# Mutating a nanobody against TsaE

The target is the tRNA threonylcarbamoyladenosine biosynthesis protein TsaE from Pseudomonadota.

Target sequence: MSESLTINTNNLSDFKHTVELIATACSASVRIIFLSGELGAGKTEFARSWLRQRGIQGQIKSPSFSMVESYLDHDGQAIHHMDLYRINAVSEIRCLGLEDYIDDQLIIEWANKGIAELITCDLSITITPRGSDGRTLHLESKNNAVIEEIRNTLHHRSA

Starting nanobody, numbered sequentially along the chain: EVQLQASGGGLVQAGGSLRLSCAASRSIESFSAMGWYRQAPGKQRELVASILRLGGEIYPDSVKGRFAISRDNAENTVYLQMNSLKPEDTAVYYCNTVDEDDNEFWGQGTQVTVSS

Predicted starting complex, target first:
Amino acid sequence: MSESLTINTNNLSDFKHTVELIATACSASVRIIFLSGELGAGKTEFARSWLRQRGIQGQIKSPSFSMVESYLDHDGQAIHHMDLYRINAVSEIRCLGLEDYIDDQLIIEWANKGIAELITCDLSITITPRGSDGRTLHLESKNNAVIEEIRNTLHHRSA
Amino acid sequence: EVQLQASGGGLVQAGGSLRLSCAASRSIESFSAMGWYRQAPGKQRELVASILRLGGEIYPDSVKGRFAISRDNAENTVYLQMNSLKPEDTAVYYCNTVDEDDNEFWGQGTQVTVSS
């Protein structure tokens, strides 16, 4: 059974702070993250804010052309940011060498391109517009503890 | 240090609406979060709505689209509008705040009873 949570944000600053809190809540429990939403919904900004929370400093490159950009967090753990927008078939995902990344943290934009046939996510996030500057984040996980920890972190640490 | 006064509970038929209020004893503008929890007999207390300092709102799917949280900084009050109420919403509802220093405060509960 999946548990879920809806978070409304009002602007970019609120969105970034919210993502930092989500990432804080997930540090021990969430490895594979699917991001869904239309072009311009905020998927890449979500990934950037997550990477900043994990201690990634310096340039964070969009993976839209390279399909994968990889980083090391401050503990030396690898994080891979994938963008599957240009993928047209599941076989192309296999050609990326997915086995090289599957044991690390993965943040995957455009996961509806078939990667769910190959791996299961720990957290799925759908981002939709809300008003002129806001976004709604709809979070789902098969692990109830992930959703509960995110909810508690947002309410108790949102300063 | 912060006192919270919850009100607005009562008995309502299924499909009806109620509005809960929580008045704080001091300014709420700087609070990190304000929200509402509920607890039915024999159940754990659960968050049903939270409003963050910058205005973000959090809802579990069980109340999404039916409940709306809002705040009035001039009156130091947070509200929970509860629409399309179901018997499953029957519980004691508690106002909760987290201040800028992560101190948590609770109001007394207000009973909401939804009859079929």
């Amino acid at each position: 059974m999946s548990e879920s949570l809806t978070i409304n944000t009002n602007n970019l600053s609120d969105f970034k702070h919210t993502v930092e809190l989500i990432a804080t809540a997930c540090s021990a429990s969430v490895r594979i993250i699917f991001l869904s939403g239309e072009l311009g919904a905020g998927k890449t900004e979500f990934a950037r804010s997550w990477l900043r929370q994990r201690g990634i400093q310096g340039q964070i490159k969009s993976p839209s052309f390279s399909m994968v950009e990889s980083y090391l967090d401050h503990d030396g753990q690898a994080i891979h940011h994938m963008d599957l927008y240009r993928i047209n078939a599941v076989s192309e995902i296999r050609c990326l060498g997915l086995e090289d990344y599957i044991d690390d943290q993965l943040i995957i934009e455009w996961a509806n391109k078939g990667i769910a046939e190959l791996i299961t996510c720990d957290l799925s996030i759908t981002i939709t517009p809300r008003g002129s500057d806001g976004r709604t984040l709809h979070l789902e996980s098969k692990n109830n503890a992930v959703i509960e920890e995110i909810r508690n972190t947002l309410h108790h640490r949102s300063a | 240090e912060v006192q919270l006064q919850a009100s607005g509970g009562g008995l309502v038929q299924a499909g009806g609406s109620l509005r809960l209020s929580c008045a704080a004893s001091r300014s709420i503008e700087s609070f990190s979060a304000m929200g509402w929890y509920r607890q039915a007999p024999g159940k754990q207390r659960e968050l049903v709505a939270s409003i963050l300092r910058l205005g973000g709102e959090i809802y579990p799917d069980s109340v999404k689209g039916r409940f709306a949280i809002s705040r009035d900084n001039a009156e130091n009050t947070v509200y929970l509008q509860m629409n399309s109420l179901k018997p499953e919403d029957t519980a004691v509802y508690y106002c909760n705040t987290v201040d800028e220093d992560d101190n948590e405060f609770w109001g007394q509960g207000t009973q909401v009873t939804v009859s079929s």

All structures and binding outcomes described here come from computer prediction, not from measurement.

## G55F/Y59V

In the nanobody's CDR2, the backbone of G55 hydrogen-bonds to the target's N10, and Y59 pairs backbone to backbone with the target's T6. What happens with phenylalanine and valine in their places?

Predicted binding is greatly reduced from the starting design, our baseline. The mutant has no reliable placement on the target, and either mutation could be responsible.

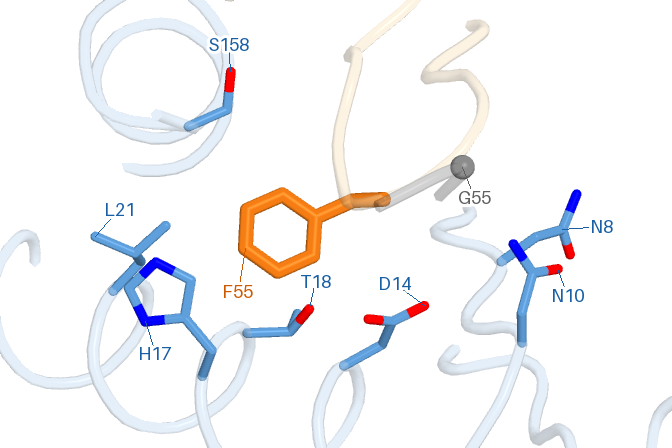
G55F near target N10, D14 and T18, with the old side chain gray, the new one orange and target residues blue. Throughout, dashed lines are the polar contacts of just the one model drawn; the discussion ignores those that don't recur across predictions.

## Y59T

The bond from Y59 to the target's strand at T6 uses only backbone atoms. Can a small, strand-friendly threonine stand in?

The mutant comes out behind in the prediction. T59 keeps the backbone bond, but the binder's E57 loses its salt bridge to target R130. The tyrosine may help position this stretch of CDR2.

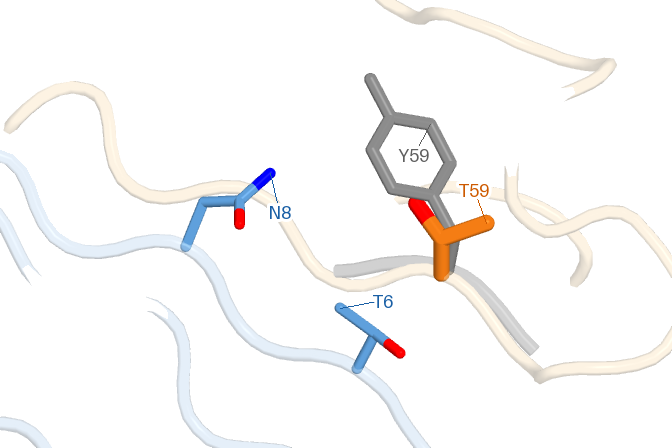
Y59T with target T6 and N8.

## S32T

S32 in CDR1 makes a backbone hydrogen bond to target S158 and rests against A159, the target's last residue. Does an added methyl group matter?

Predicted binding is essentially unchanged, and the baseline keeps serine. T32 makes the same contacts, so the methyl seems to be accommodated without adding anything.

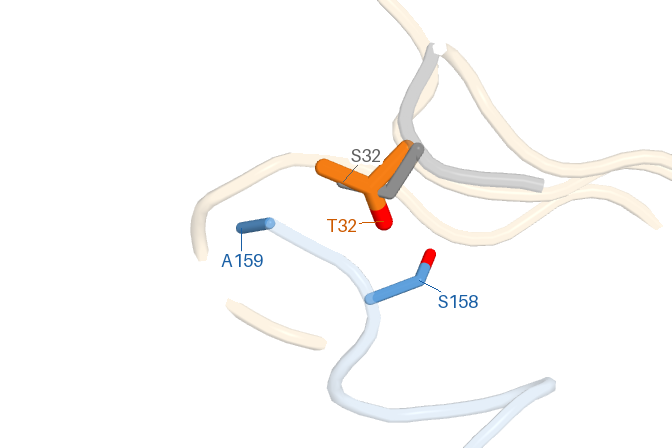
S32T with target S158 and A159.

## E57H

The binder's E57 pairs with the backbone of target N8 and forms the salt bridge with R130. How does histidine do here?

Predicted affinity decreases, and the model cannot settle on a binding position. The missing negative charge and the shape of the ring are both possible causes.

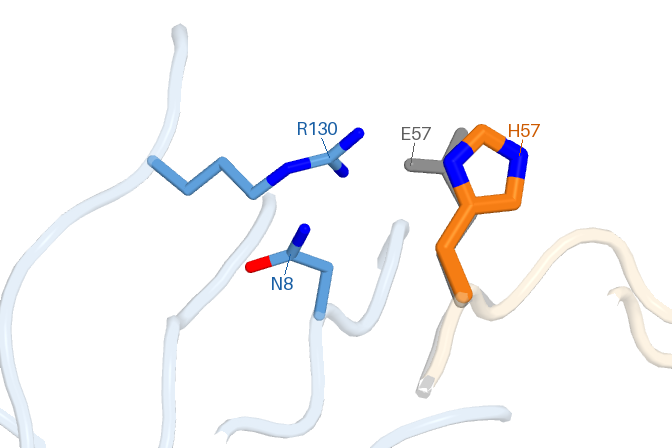
E57H with target N8 and R130.

## S50N

S50 in CDR2 touches and hydrogen-bonds to H155, on a helix near the target's C-terminus. Asparagine can also form hydrogen bonds, so is it a workable substitute?

Predicted binding is sharply reduced, with no dependable pose. The binder's A33, Y37 and N96 also surround this histidine, which probably leaves too little room for a larger polar group.

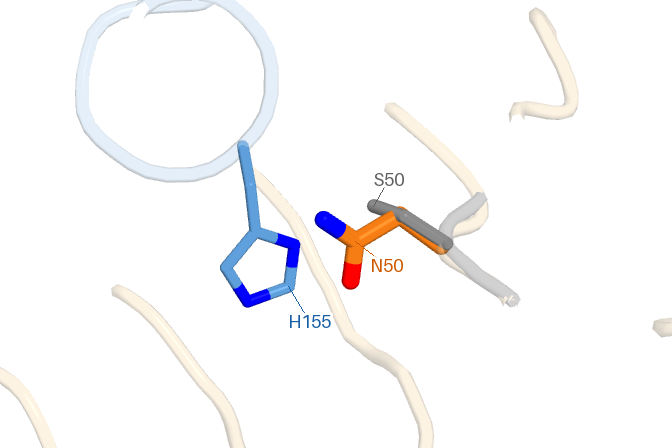
S50N superimposed on the baseline's pose, with target H155.

## E57T

Threonine is small and neutral, and cannot reproduce the salt bridge from E57 to target R130. What does that mean for the strand pairing at N8, and for the design?

Predicted affinity stays about level, and E57 is retained. T57 keeps the backbone pairing and adds a hydrogen bond to target N8, while the binder's D61 gains one to target H138. The salt bridge appears replaceable, so lost charge alone is unlikely to explain the histidine result.

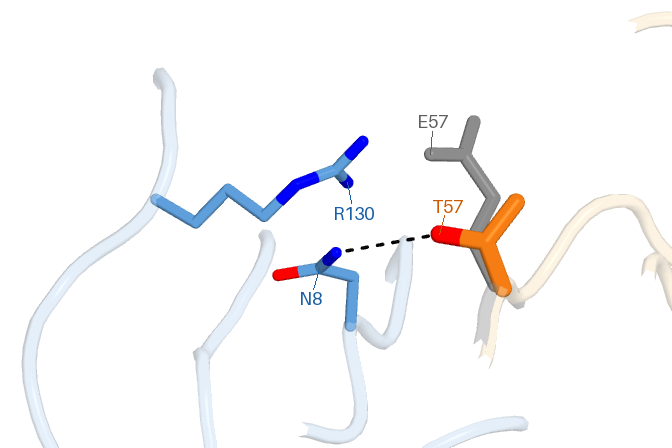
E57T with target N8 and R130.

## A33S/D102E

A33 in CDR1 lies against target H155, and D102 in CDR3 only grazes target H156 and R157. What comes of adding a hydroxyl to the first and lengthening the second?

The mutant comes out far ahead in the prediction, and both mutations enter the baseline. S33 stays against H155 and now hydrogen-bonds to both its backbone and its side chain, while E102 remains at the fringe. The new bonds are a plausible explanation, although neither mutation is tested alone.

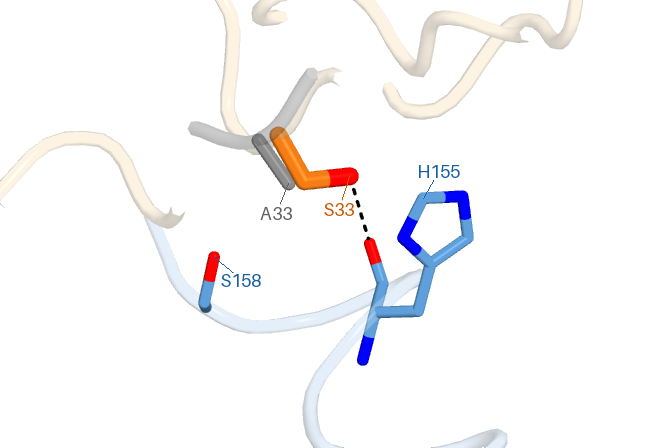
A33S with target H155 and S158.

## Y59T alongside S33 and E102

Y59 still pairs with the backbone of target T6. Does threonine behave differently on the updated baseline?

Predicted affinity drops steeply. The backbone bond survives, but the E57 salt bridge to target R130 goes again, as do the contacts of binder I58 with target I7 and binder V98 with target H155. Such scattered losses suggest that the whole nanobody shifts.

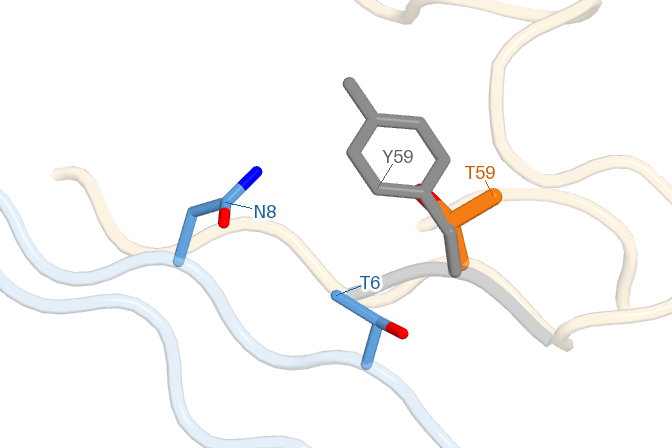
Y59T with target T6 and N8.

## Y59H

Histidine offers an aromatic ring, though a smaller and more polar one. Can it replace Y59 opposite target T6?

Here too, predicted binding is much reduced. H59 keeps the backbone bond and the salt bridge survives, but binder I58 and V98 again lose touch with target I7 and H155. The full tyrosine side chain may support the binding geometry, though its own contacts do not show how.

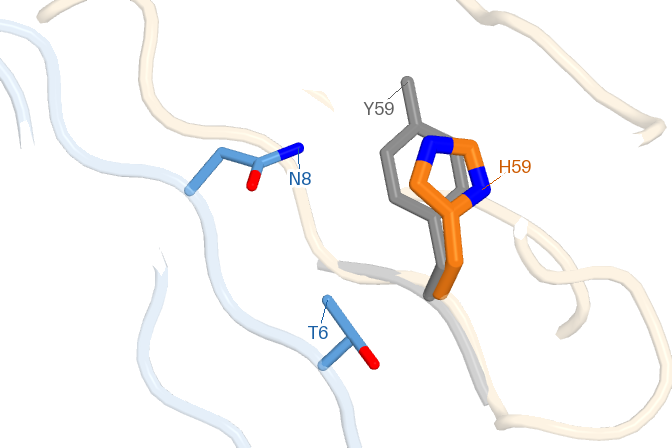
Y59H with target T6 and N8.

## S33H

The binder's S33 sits against target H155 and hydrogen-bonds to its backbone and side chain. Could a histidine take over that job?

The mutant falls far behind in the prediction and has no well-defined pose. Alanine and serine both fit here, so the ring is probably too large.

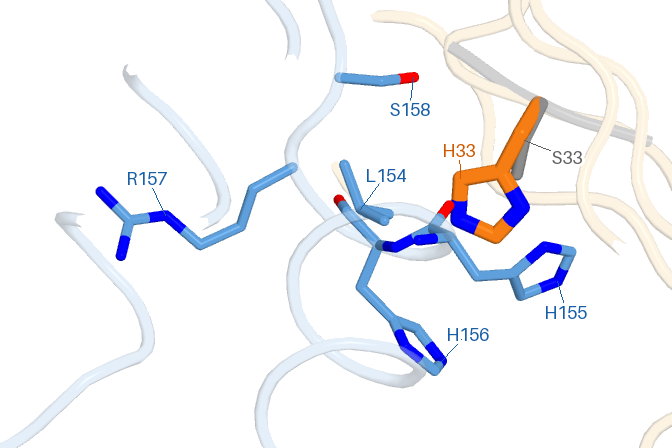
S33H superimposed on the baseline's pose, with target L154 through S158.

## M34L/G56F

M34 in CDR1 has only marginal contact with target H155, and G56 in CDR2 brushes target N8, N10 and D14. How do leucine and phenylalanine fare at these lightly engaged positions?

Predicted affinity decreases greatly, and the docking becomes uncertain. Phenylalanine may crowd the space between the target's strand and helix, or leucine may disturb the nanobody's core. The pair cannot separate these possibilities.

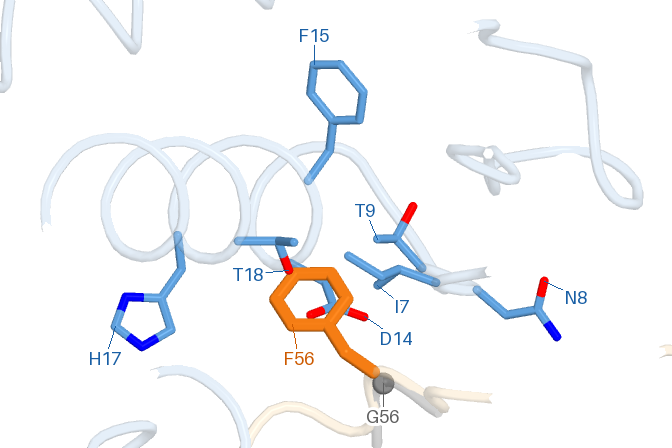
G56F superimposed on the baseline's pose, with target N8, D14, T18 and their neighbors.

## E57Y

Tyrosine would trade the charge of E57, which meets target R130, for a broad ring beside target N8. How does that exchange turn out?

Predicted binding is strongly reduced. Y57 keeps the backbone pairing and leans on N8, but the salt bridge is gone. So are a hydrogen bond from binder S33 to target H155 and the contacts of binder L54 and I58 with target H17 and I7. Since threonine is tolerated and histidine is not, ring bulk is the likelier problem.

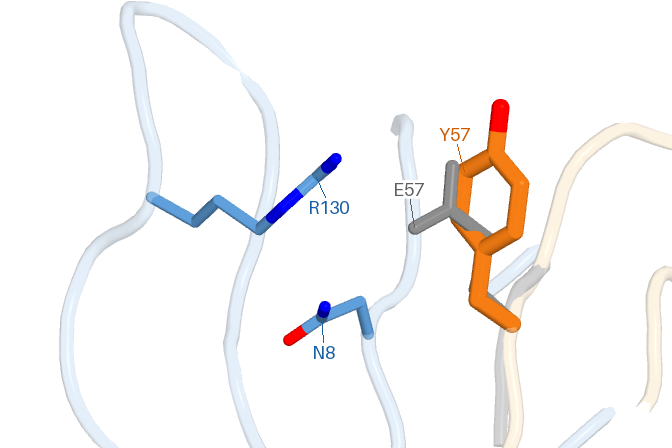
E57Y with target N8 and R130.

## G56L/N96H

G56 lies lightly against target N8, N10 and D14, while N96 in CDR3 hydrogen-bonds to target H155. What if both become larger?

This mutant ends up far behind in the prediction, without a trustworthy pose. Leucine may be too bulky for the CDR2 turn, and histidine may crowd H155, but neither can be singled out.

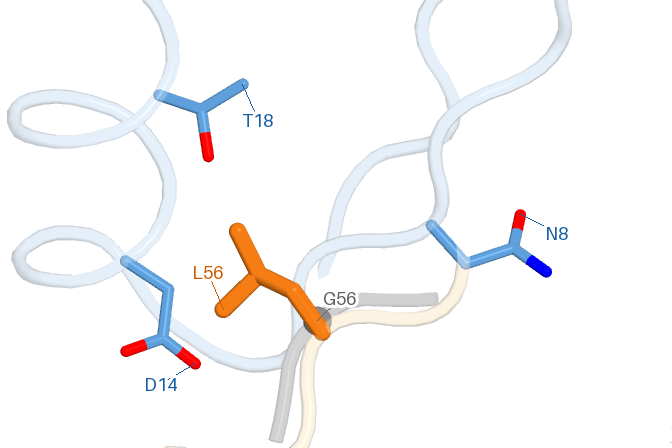
G56L with target N8, D14 and T18.

## E100D

E100 in CDR3 makes no consistent contact with the target. Does shortening it by a carbon, with the same charge, make a difference?

Predicted binding is improved, and D100 joins the baseline. The aspartate rests against target A159, although the binder's D61 loses its hydrogen bond to target T6. The shorter, less flexible side chain may settle more readily against the target's tail.

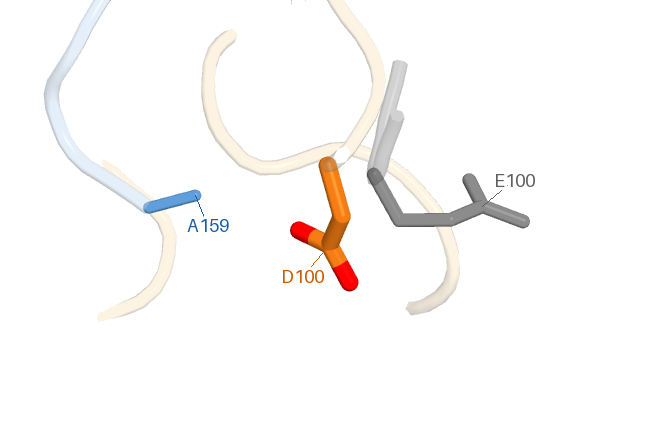
E100D with target A159.

## G55T/D100G

G55 hydrogen-bonds through its backbone to target N10, and D100 touches target A159. What follows from giving the first a side chain and removing that of the second?

Predicted affinity falls by a wide margin. T55 touches target D14 and hydrogen-bonds to T18, and binder G56, E57 and D61 gain hydrogen bonds as well. However, the bond to N10 disappears, G100 has no stable contact, and binder I58 leaves target I7. The new bonds may reflect a rearranged loop more than a better fit, and either mutation could carry the cost.

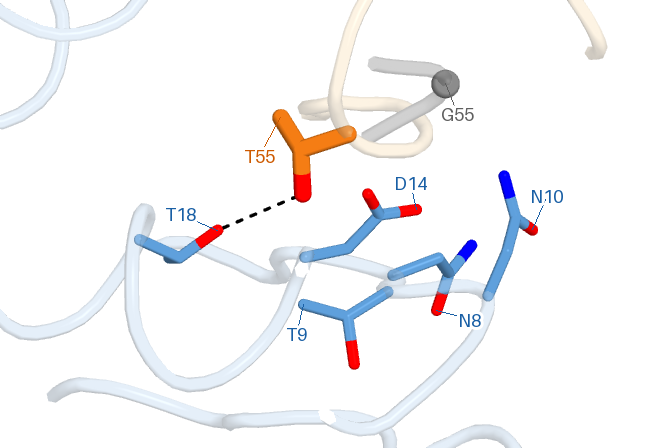
G55T with target N8, T9, N10, D14 and T18.

## G35L/L52F

G35 in CDR1 is just within reach of target H155, and L52 in CDR2 nestles against target L154 and S158. What does more hydrophobic bulk do here?

Predicted binding is heavily reduced, and no clear binding position emerges. One or both side chains probably overfill the surface that receives the target's helix.

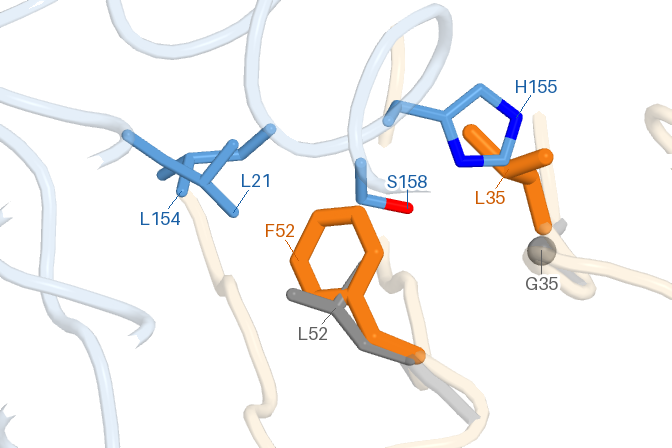
G35L/L52F superimposed on the baseline's pose, with target L21, L154, H155 and S158.

## L52S/Y59L

Now L52, which touches target L154 and S158, becomes small and polar, while Y59, opposite target T6, becomes aliphatic. How does this combination compare?

It comes out far behind in the prediction. S52 makes no lasting contact. L59 keeps the backbone pairing, and binder D61 and K64 gain hydrogen bonds to T6, but S32, I58 and D100 lose their holds on target S158, I7 and A159, respectively. Lost hydrophobic contact at 52 may contribute, though replacing Y59 is costly even alone in other mutants.

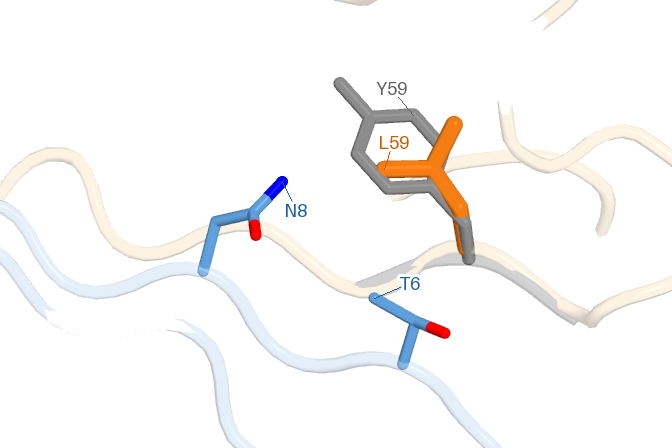
Y59L with target T6 and N8.

## G56A

In the current baseline, the backbone of G56 hydrogen-bonds to target D14. What does a single methyl group do at this position?

Predicted affinity increases greatly, and A56 is carried forward. It makes the same backbone bond, so the contacts do not explain the gain. Alanine may stiffen the loop or fill a small gap, whereas the phenylalanine and leucine in the double mutants may have been too large.

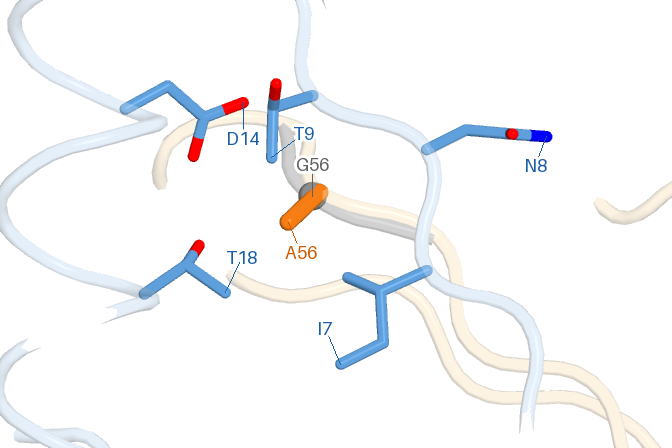
G56A with target I7, N8, T9, D14 and T18.

## The resulting design

The best design carries A33S/G56A/E100D/D102E. It comes out far ahead of the starting nanobody in the prediction, with a confidently modelled interface.

Final sequence: EVQLQASGGGLVQAGGSLRLSCAASRSIESFSSMGWYRQAPGKQRELVASILRLGAEIYPDSVKGRFAISRDNAENTVYLQMNSLKPEDTAVYYCNTVDDDENEFWGQGTQVTVSS

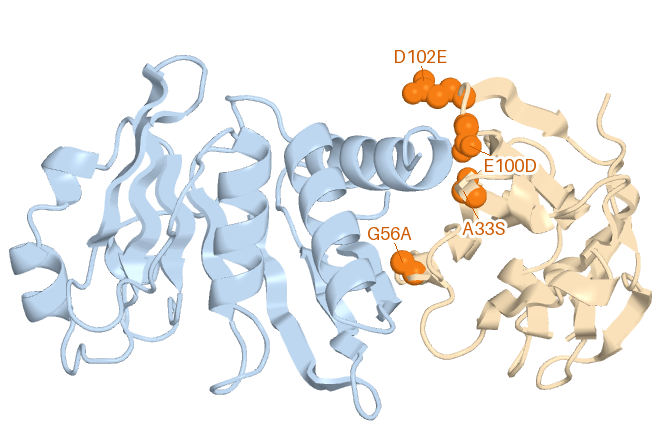
The whole final complex, with the target pale blue, the binder pale orange and side chains that differ from the start as orange spheres.

## What TsaE wants from a binder

The predictions favor a close-fitting, partly polar cradle for target H155. Binder S33, S50 and N96 supply hydrogen bonds, while Y37, L47 and V98 line its sides. Small residues suit 33 and 50, where histidine and asparagine, respectively, fare badly. Hydrophobic L52 and I58 cover the neighboring target L154.

They also favor backbone pairing of binder 57 and 59 with target N8 and T6, with I58 against target L5 and I7. Position 57 accepts glutamate or threonine, and does poorly with the rings tried. Position 59 prefers tyrosine, even though substitutes can keep its backbone bond. In the preceding turn, G55 and A56 offer their backbones to target N10 and D14, and alanine is preferred to glycine at 56.

At the target's C-terminal end, serine or threonine serves at binder 32, and acidic D100, E102 and E104 meet target A159, R157 and H156, respectively. Overall, the predictions favor small adjustments that preserve both the histidine cradle and the strand pairing, and argue against added bulk at either site or the loss of Y59.